# A helical minibinder against a mycobacterial DUF2314 protein

The starting design is an 86-residue minibinder that rests mainly through helices 1 and 4 on a DUF2314 domain-containing protein from Mycobacterium. Every structure and binding outcome here comes from computation, not experiment.

Target sequence: MLAAVFGAGSPVVPMMHDDALNAASQRARSKLPALRALFNNGLAPGGFLLLKAPFDAADGVREWMWVEVSSWTDDAITGFLVNEPASSLDLHAGQTVEVAESTVFDYMHKRSDGVIDGNETERLICSRLN

Starting binder: MSDIPPYKQFEIFRSLFRLVRGYVEHRDEPGRFSPEEREDGEFILGLLLEYRSEEELAAMSDPEFFRAYYEVAKRHGEEFVERFFQ

Structure prediction before any mutation:
Amino acid sequence: MLAAVFGAGSPVVPMMHDDALNAASQRARSKLPALRALFNNGLAPGGFLLLKAPFDAADGVREWMWVEVSSWTDDAITGFLVNEPASSLDLHAGQTVEVAESTVFDYMHKRSDGVIDGNETERLICSRLN
Amino acid sequence: MSDIPPYKQFEIFRSLFRLVRGYVEHRDEPGRFSPEEREDGEFILGLLLEYRSEEELAAMSDPEFFRAYYEVAKRHGEEFVERFFQ
């Protein structure tokens, strides 16, 4: 079913009191310097690098969305959204956005061998569903 | 059809975007794509060409191309699911 890719932003909401989820996010965040270097050296053909970051609506709702990286400099990450928000956010798939590195929650990297690395936070949430 | 976890569906969808993006630019290069990649690339390119010319697709930025890809996958969702998410 394509609903997971078309109809919503990330279903993962950081829980202030979810130690396992926060630990998974911290592990992902520890990889960011290496991922930046890897991105700037050039991704493999057919590869991609996504970063999960928060976006705030005017009504105070926060939604974490996936951003495909287009450029990554010292001060900012520029990329485009790869899903639609589930909330009232006025953002759209394909829209160019800027992300502060300090707000990144998780990553997803498709490597040259075809393996998808990262996304531990969503894999953790998925493992809890029955 | 929902035995593929949502995060895997998302991964497949992203991988297909990068495949067709590369296919539009490089499909004429011998040995660049496997036969399976060519079949998948041609299928998705065929959908894109119902709405855009080749010249328009070649001129698009990655965000623009992704938006076009997203819209055809959405409009042809049943076909997309049957082919790629079984």

Helix 1 lays Phe10 and Arg14 across the target's strands, around Leu50 and Val82. Helix 4 covers target Phe80 with Pro63 and Phe66, while Tyr70 meets target Phe6. Each step changes the parent, the best design so far. Residues belong to the binder unless marked as the target's.

## Phe66 to Met and Tyr70 to His

Phe66 lies against target Phe80 and Val82. Tyr70 touches target Phe6, Glu84 and Ala93 and hydrogen-bonds to that phenylalanine's backbone. Swapping both is expected to hurt, so the parent stays. Met66 additionally reaches target Ala93 and Gly94, while His70 moves its hydrogen bond to the backbone of target Val82. Lost aromatic surface may matter, but the pair cannot tell us where.

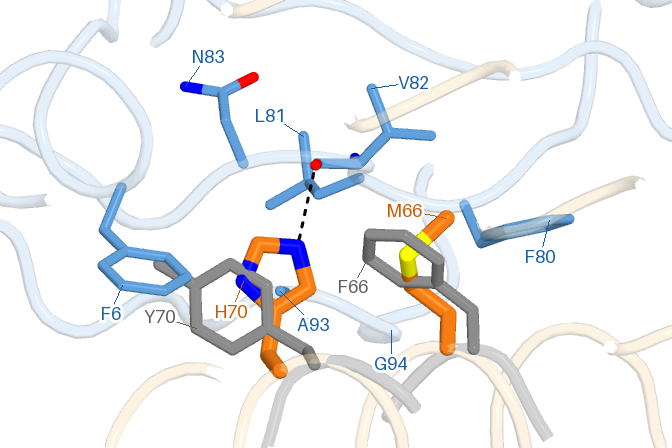
Phe66 to Met and Tyr70 to His near target Phe6, Phe80 and Val82, with old side chains gray, new ones orange and target residues blue. The close-ups each come from a single predicted structure, whose polar contacts are dashed; a bond that most other predictions lack is treated as absent in the text.

## Arg18 to Glu

Arg18, on helix 1, touches target Gly46 and Phe48 and forms a salt bridge with target Glu68. The charge-reversed design is expected to be a stronger binder and becomes the parent. Glu18 keeps the contact with target Phe48, and Arg21 takes over the bridge. Since Glu18 now sits near a like charge, the contacts do not readily explain the gain.

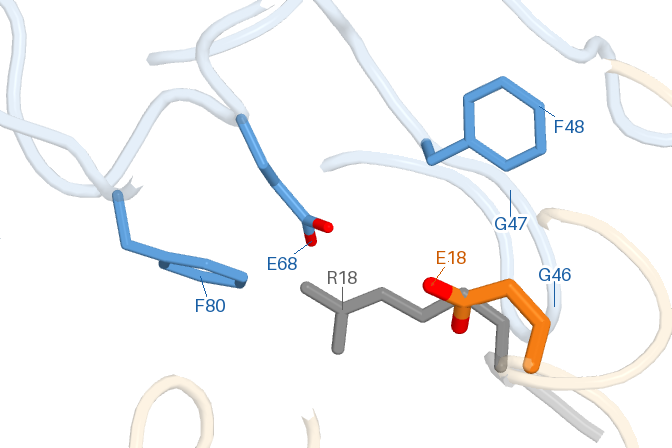
Arg18 to Glu beside target Gly46, Phe48 and Glu68.

## Arg14 to Trp

Arg14 stretches over target Phe48, Leu50 and Val82 and also pairs with target Glu68. Tryptophan is predicted to be damaging and is dropped. It covers the same patch and reaches target Phe80, but the salt bridge goes, as does Asp62's contact with that phenylalanine. The rigid ring may be too bulky to let its neighbours settle.

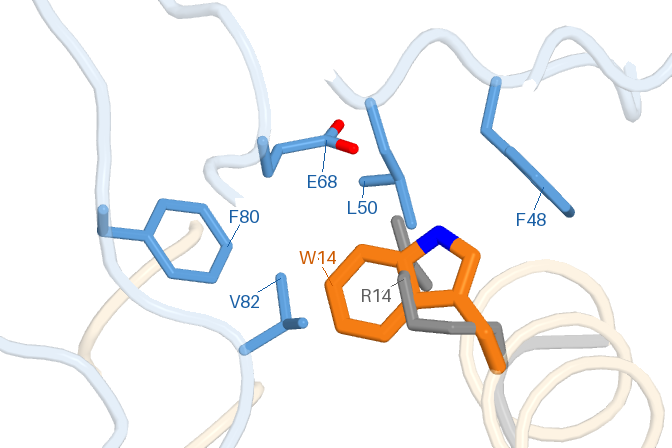
Arg14 to Trp among target Phe48, Leu50, Glu68 and Phe80.

## Pro63 to Leu

Pro63, on helix 4, rests against target Phe80. Leucine is expected to hurt badly, and the complex can no longer be modelled reliably. Plausibly, proline's compact ring fits where a projecting side chain cannot, or its constrained backbone helps position the helix.

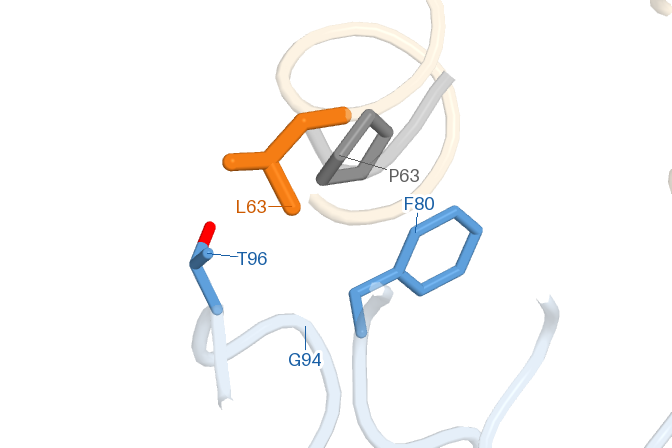
Pro63 to Leu near target Phe80, Gly94 and Thr96.

## Ser15 to Ala

Ser15, on helix 1, hydrogen-bonds to target Lys110. The alanine version is expected to be a weaker binder. Ala15 only grazes target Phe48 and Lys110, and the missing hydroxyl is the likely cost.

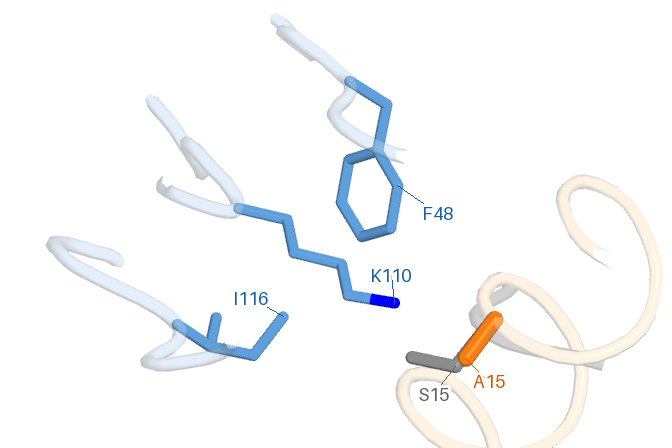
Ser15 to Ala beside target Phe48 and Lys110.

## Pro63 to Tyr and Phe85 to Gln

Pro63 meets target Phe80, while Phe85, in the binder's tail, touches target Val5 in this parent. Together the swaps are predicted to be severely damaging. No dependable arrangement emerges, so new contacts cannot be read. Losing proline could suffice, but a polar glutamine may also suit the valine poorly.

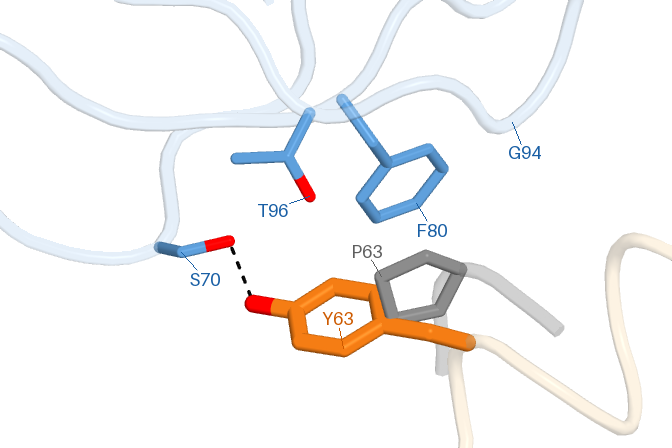
Pro63 to Tyr near target Phe80, Gly94 and Thr96.

## Glu11 to Val and Pro63 to Phe

Glu11, on helix 1, lies against target Met108 and Ile116, and Pro63 against target Phe80. This variant is expected to be a far weaker binder. Its placement on the target is uncertain, and either swap could be responsible.

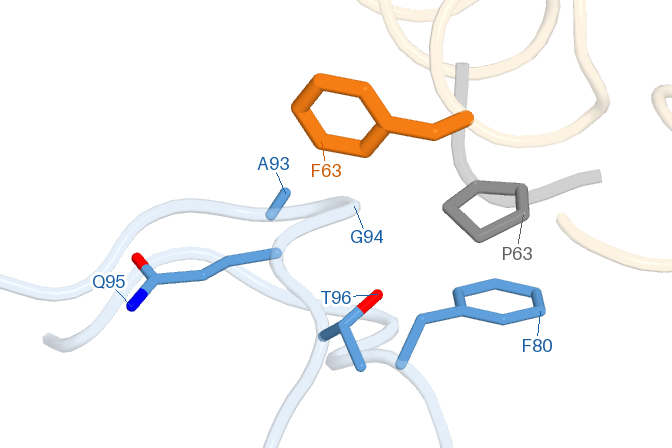
Pro63 to Phe near target Phe80, Ala93 and Gly94.

## Pro63 to Ile and Phe66 to Met

Both helix 4 residues touch target Phe80, and in this parent Phe66 also reaches target Val82 and Ala93. The pair is expected to hurt greatly. Met66 keeps those partners, but Ile63 moves to target Gly94. Asp62 also leaves target Phe80, and Tyr70's hydrogen bond shifts to the backbone of target Val82. Helix 4 appears to sit differently, though neither swap is isolated.

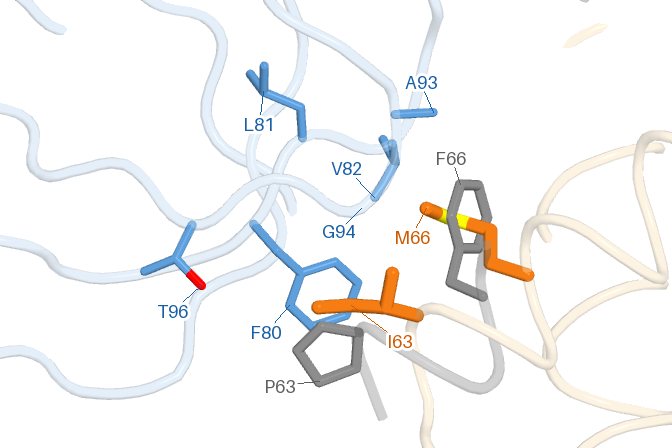
Pro63 to Ile and Phe66 to Met around target Phe80, Val82 and Gly94.

## Tyr70 to His

Tyr70 touches target Phe6, Glu84 and Ala93, with its hydrogen bond to the phenylalanine's backbone. On its own, histidine is predicted to be tolerated, with no gain to displace the parent. This smaller polar ring preserves all those interactions. That casts suspicion on Met66 in the first step, although the parent differed and the swaps may have interacted.

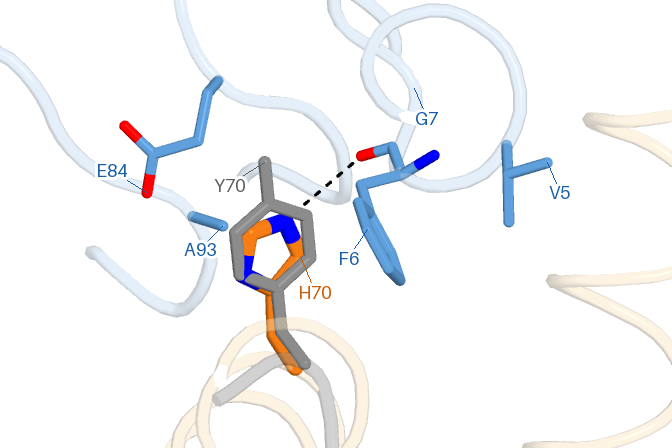
Tyr70 to His beside target Phe6, Glu84 and Ala93.

## Glu11 to Thr

Glu11 rests its side chain against target Met108 and Ile116. Threonine is expected to hurt. It touches the same residues, so the contacts offer no explanation. Branching close to the backbone generally suits helices poorly, which could apply to the earlier valine too.

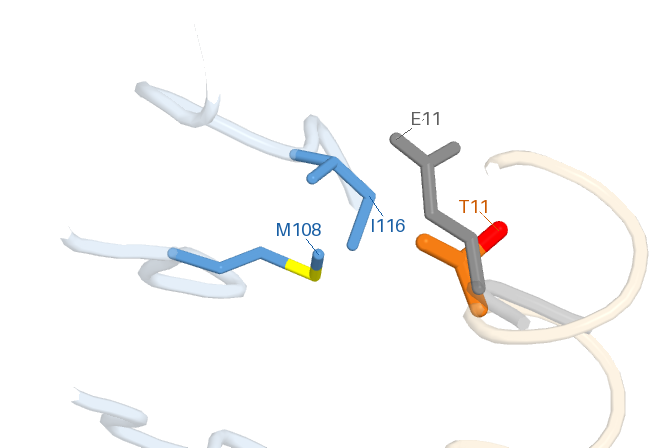
Glu11 to Thr against target Met108 and Ile116.

## Ser2 to Asn

Ser2 sits in the opening loop without any persistent hold on the target. Asparagine is expected to make little difference, and the parent stands. It finds no lasting partner either, as one might expect outside the interface.

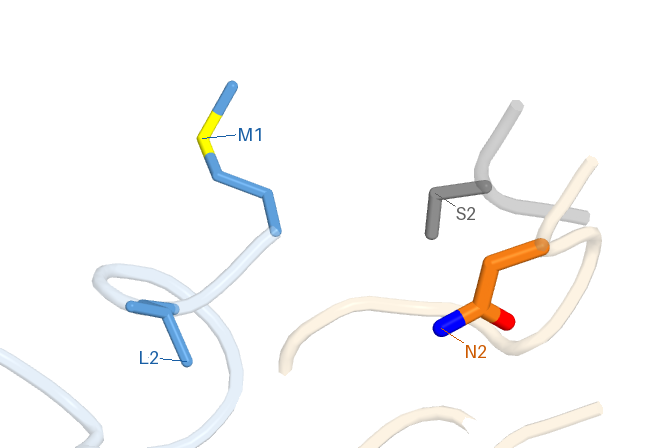
Ser2 to Asn, shown with target Met1 and Leu2.

## Ser15 to Gly

Ser15 offers its hydroxyl to target Lys110. Glycine is predicted to be damaging, and it merely brushes target Phe48 and Lys110. Alanine favors helices and glycine does not, so their shared penalty points to the lost hydrogen bond.

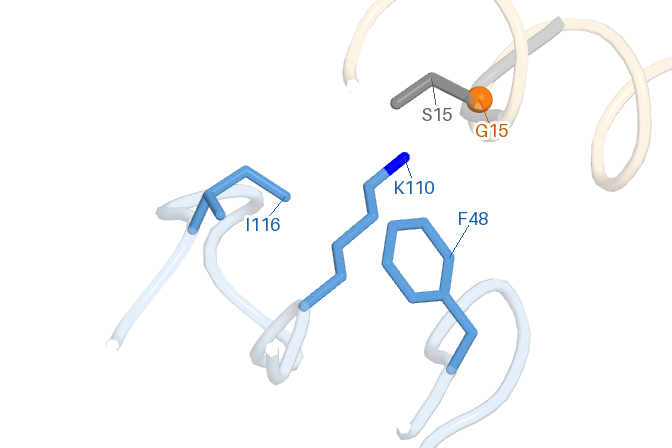
Ser15 to Gly near target Phe48 and Lys110.

## Glu11 to Arg and Phe13 to Leu

On helix 1, Glu11 contacts target Met108 and Ile116, while Phe13 covers target Val5 and Phe6. A much weaker binder is expected from this pair, and the model finds no trustworthy fit. Arginine might repel target Lys110, or leucine might cover the hydrophobic patch less well; the two cannot be separated.

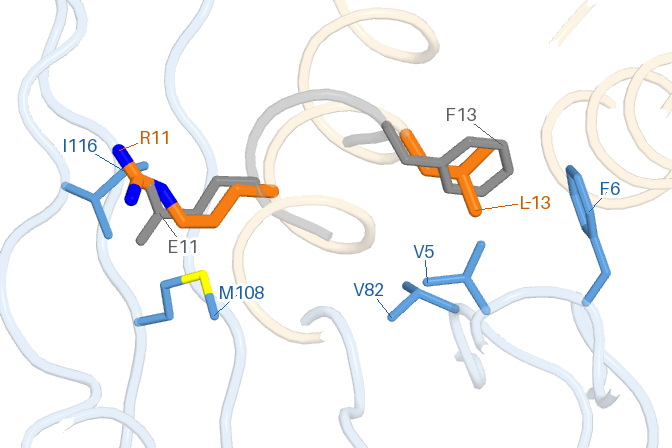
Glu11 to Arg and Phe13 to Leu with target Val5, Phe6, Met108 and Ile116.

## Tyr7 to Asn and Phe17 to Trp

Tyr7 leans on target Glu122, Arg123 and Cys126, whereas Phe17 only skims target Glu68 in this parent. The combination is expected to hurt. Asn7 moves to target Met108 and Ile116 and hydrogen-bonds to target Asn119, and Trp17 reaches target Phe80. Meanwhile Arg14 loses target Leu50 and Val82. Either swap may have shifted helix 1, trading away central hydrophobic contact.

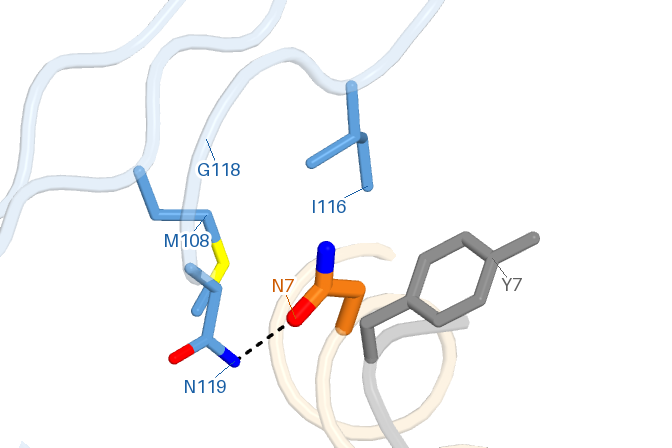
Tyr7 to Asn near target Met108, Ile116 and Asn119, with the old binder superposed on the new pose.

## Pro5 to Lys and Pro63 to Met

Pro5, in the opening loop, hardly reaches target Cys126, while Pro63 sits against target Phe80. These swaps are predicted to be highly damaging. Lys5 remains peripheral. Met63 touches target Phe80 and Gly94, but Asp62 loses the former and Phe85 loses target Val5. Earlier results make position 63 the likelier cause, without proving it.

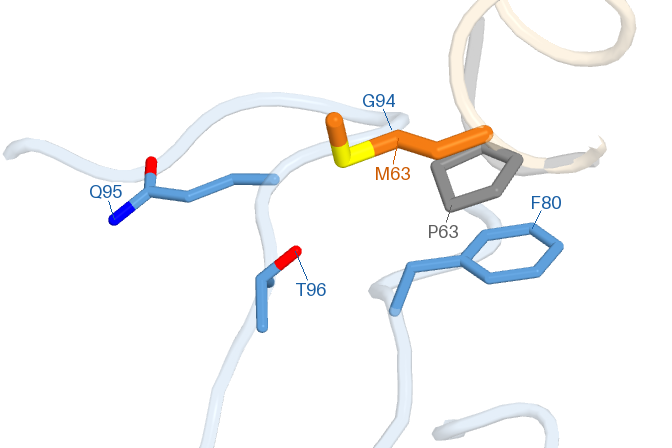
Pro63 to Met beside target Phe80 and Gly94.

## Arg21 to His

Arg21, on helix 1, has bridged to target Glu68 since Glu18 came in. Histidine is predicted to be tolerated, and the parent is unchanged. His21 makes no sustained target contact, so the bridge seems dispensable and probably does not account for Glu18's benefit.

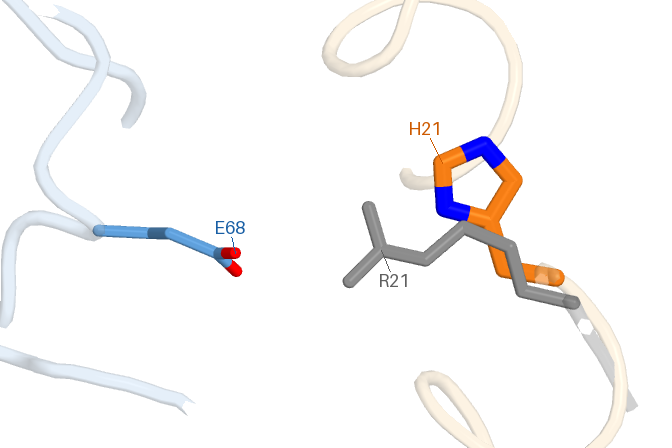
Arg21 to His, shown with target Glu68.

## Arg14 to Met and Arg52 to Lys

Arg14 spans target Phe48, Leu50 and Val82 and pairs with target Glu68; Arg52 lies in a loop with no regular target partner. The result is expected to be a much stronger binder and becomes the parent. Met14 keeps the hydrophobic contacts without the bridge, Phe17 regains target Phe80, and Ser15 settles against target Lys110. Lys52 stays clear. Methionine plausibly fills the patch without arginine's partly buried charge or tryptophan's bulk, but it is never tested alone.

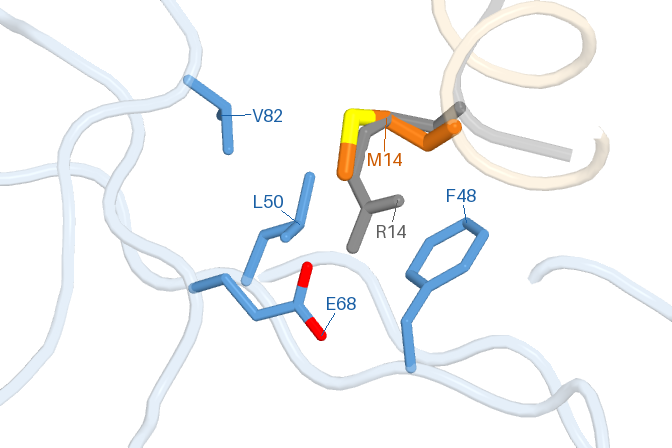
Arg14 to Met among target Phe48, Leu50, Glu68 and Val82.

## The resulting design

The best design carries Arg14 to Met, Arg18 to Glu and Arg52 to Lys. Its interface is modelled with confidence, and it is expected to be a far stronger binder than the start.

Final binder: MSDIPPYKQFEIFMSLFELVRGYVEHRDEPGRFSPEEREDGEFILGLLLEYKSEEELAAMSDPEFFRAYYEVAKRHGEEFVERFFQ

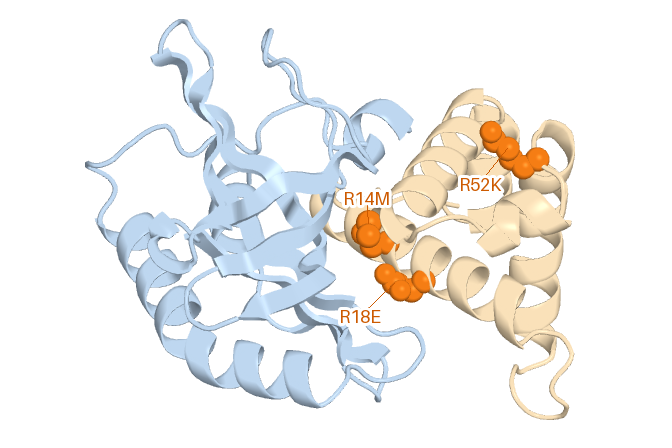
The final complex, with the target pale blue, the binder pale orange and side chains that differ from the start as orange spheres.

## What this target wants

The predictions favor hydrophobic cover over the target's Phe48, Leu50, Phe80 and Val82. A slender, flexible side chain such as Met14 appears to suit this surface, while tryptophan there does not. Phe10, never varied, and Phe66 supply aromatic bulk alongside it. Tyr7 and Phe13 hold the target's flanking helices and are sensible to keep, though they and Phe66 change only in pairs.

The clearest preference is for Pro63 against target Phe80: every design replacing it fares far worse, although only leucine is tested alone. The models also favor Ser15's hydroxyl facing target Lys110, glutamate over threonine at 11, and glutamate over arginine at 18. Position 70 accepts either tyrosine or histidine, and positions 2 and 21 show some latitude. Avoid adding bulk simply to gain contacts, and avoid building around salt bridges to target Glu68, which appear to matter less than a close hydrophobic fit.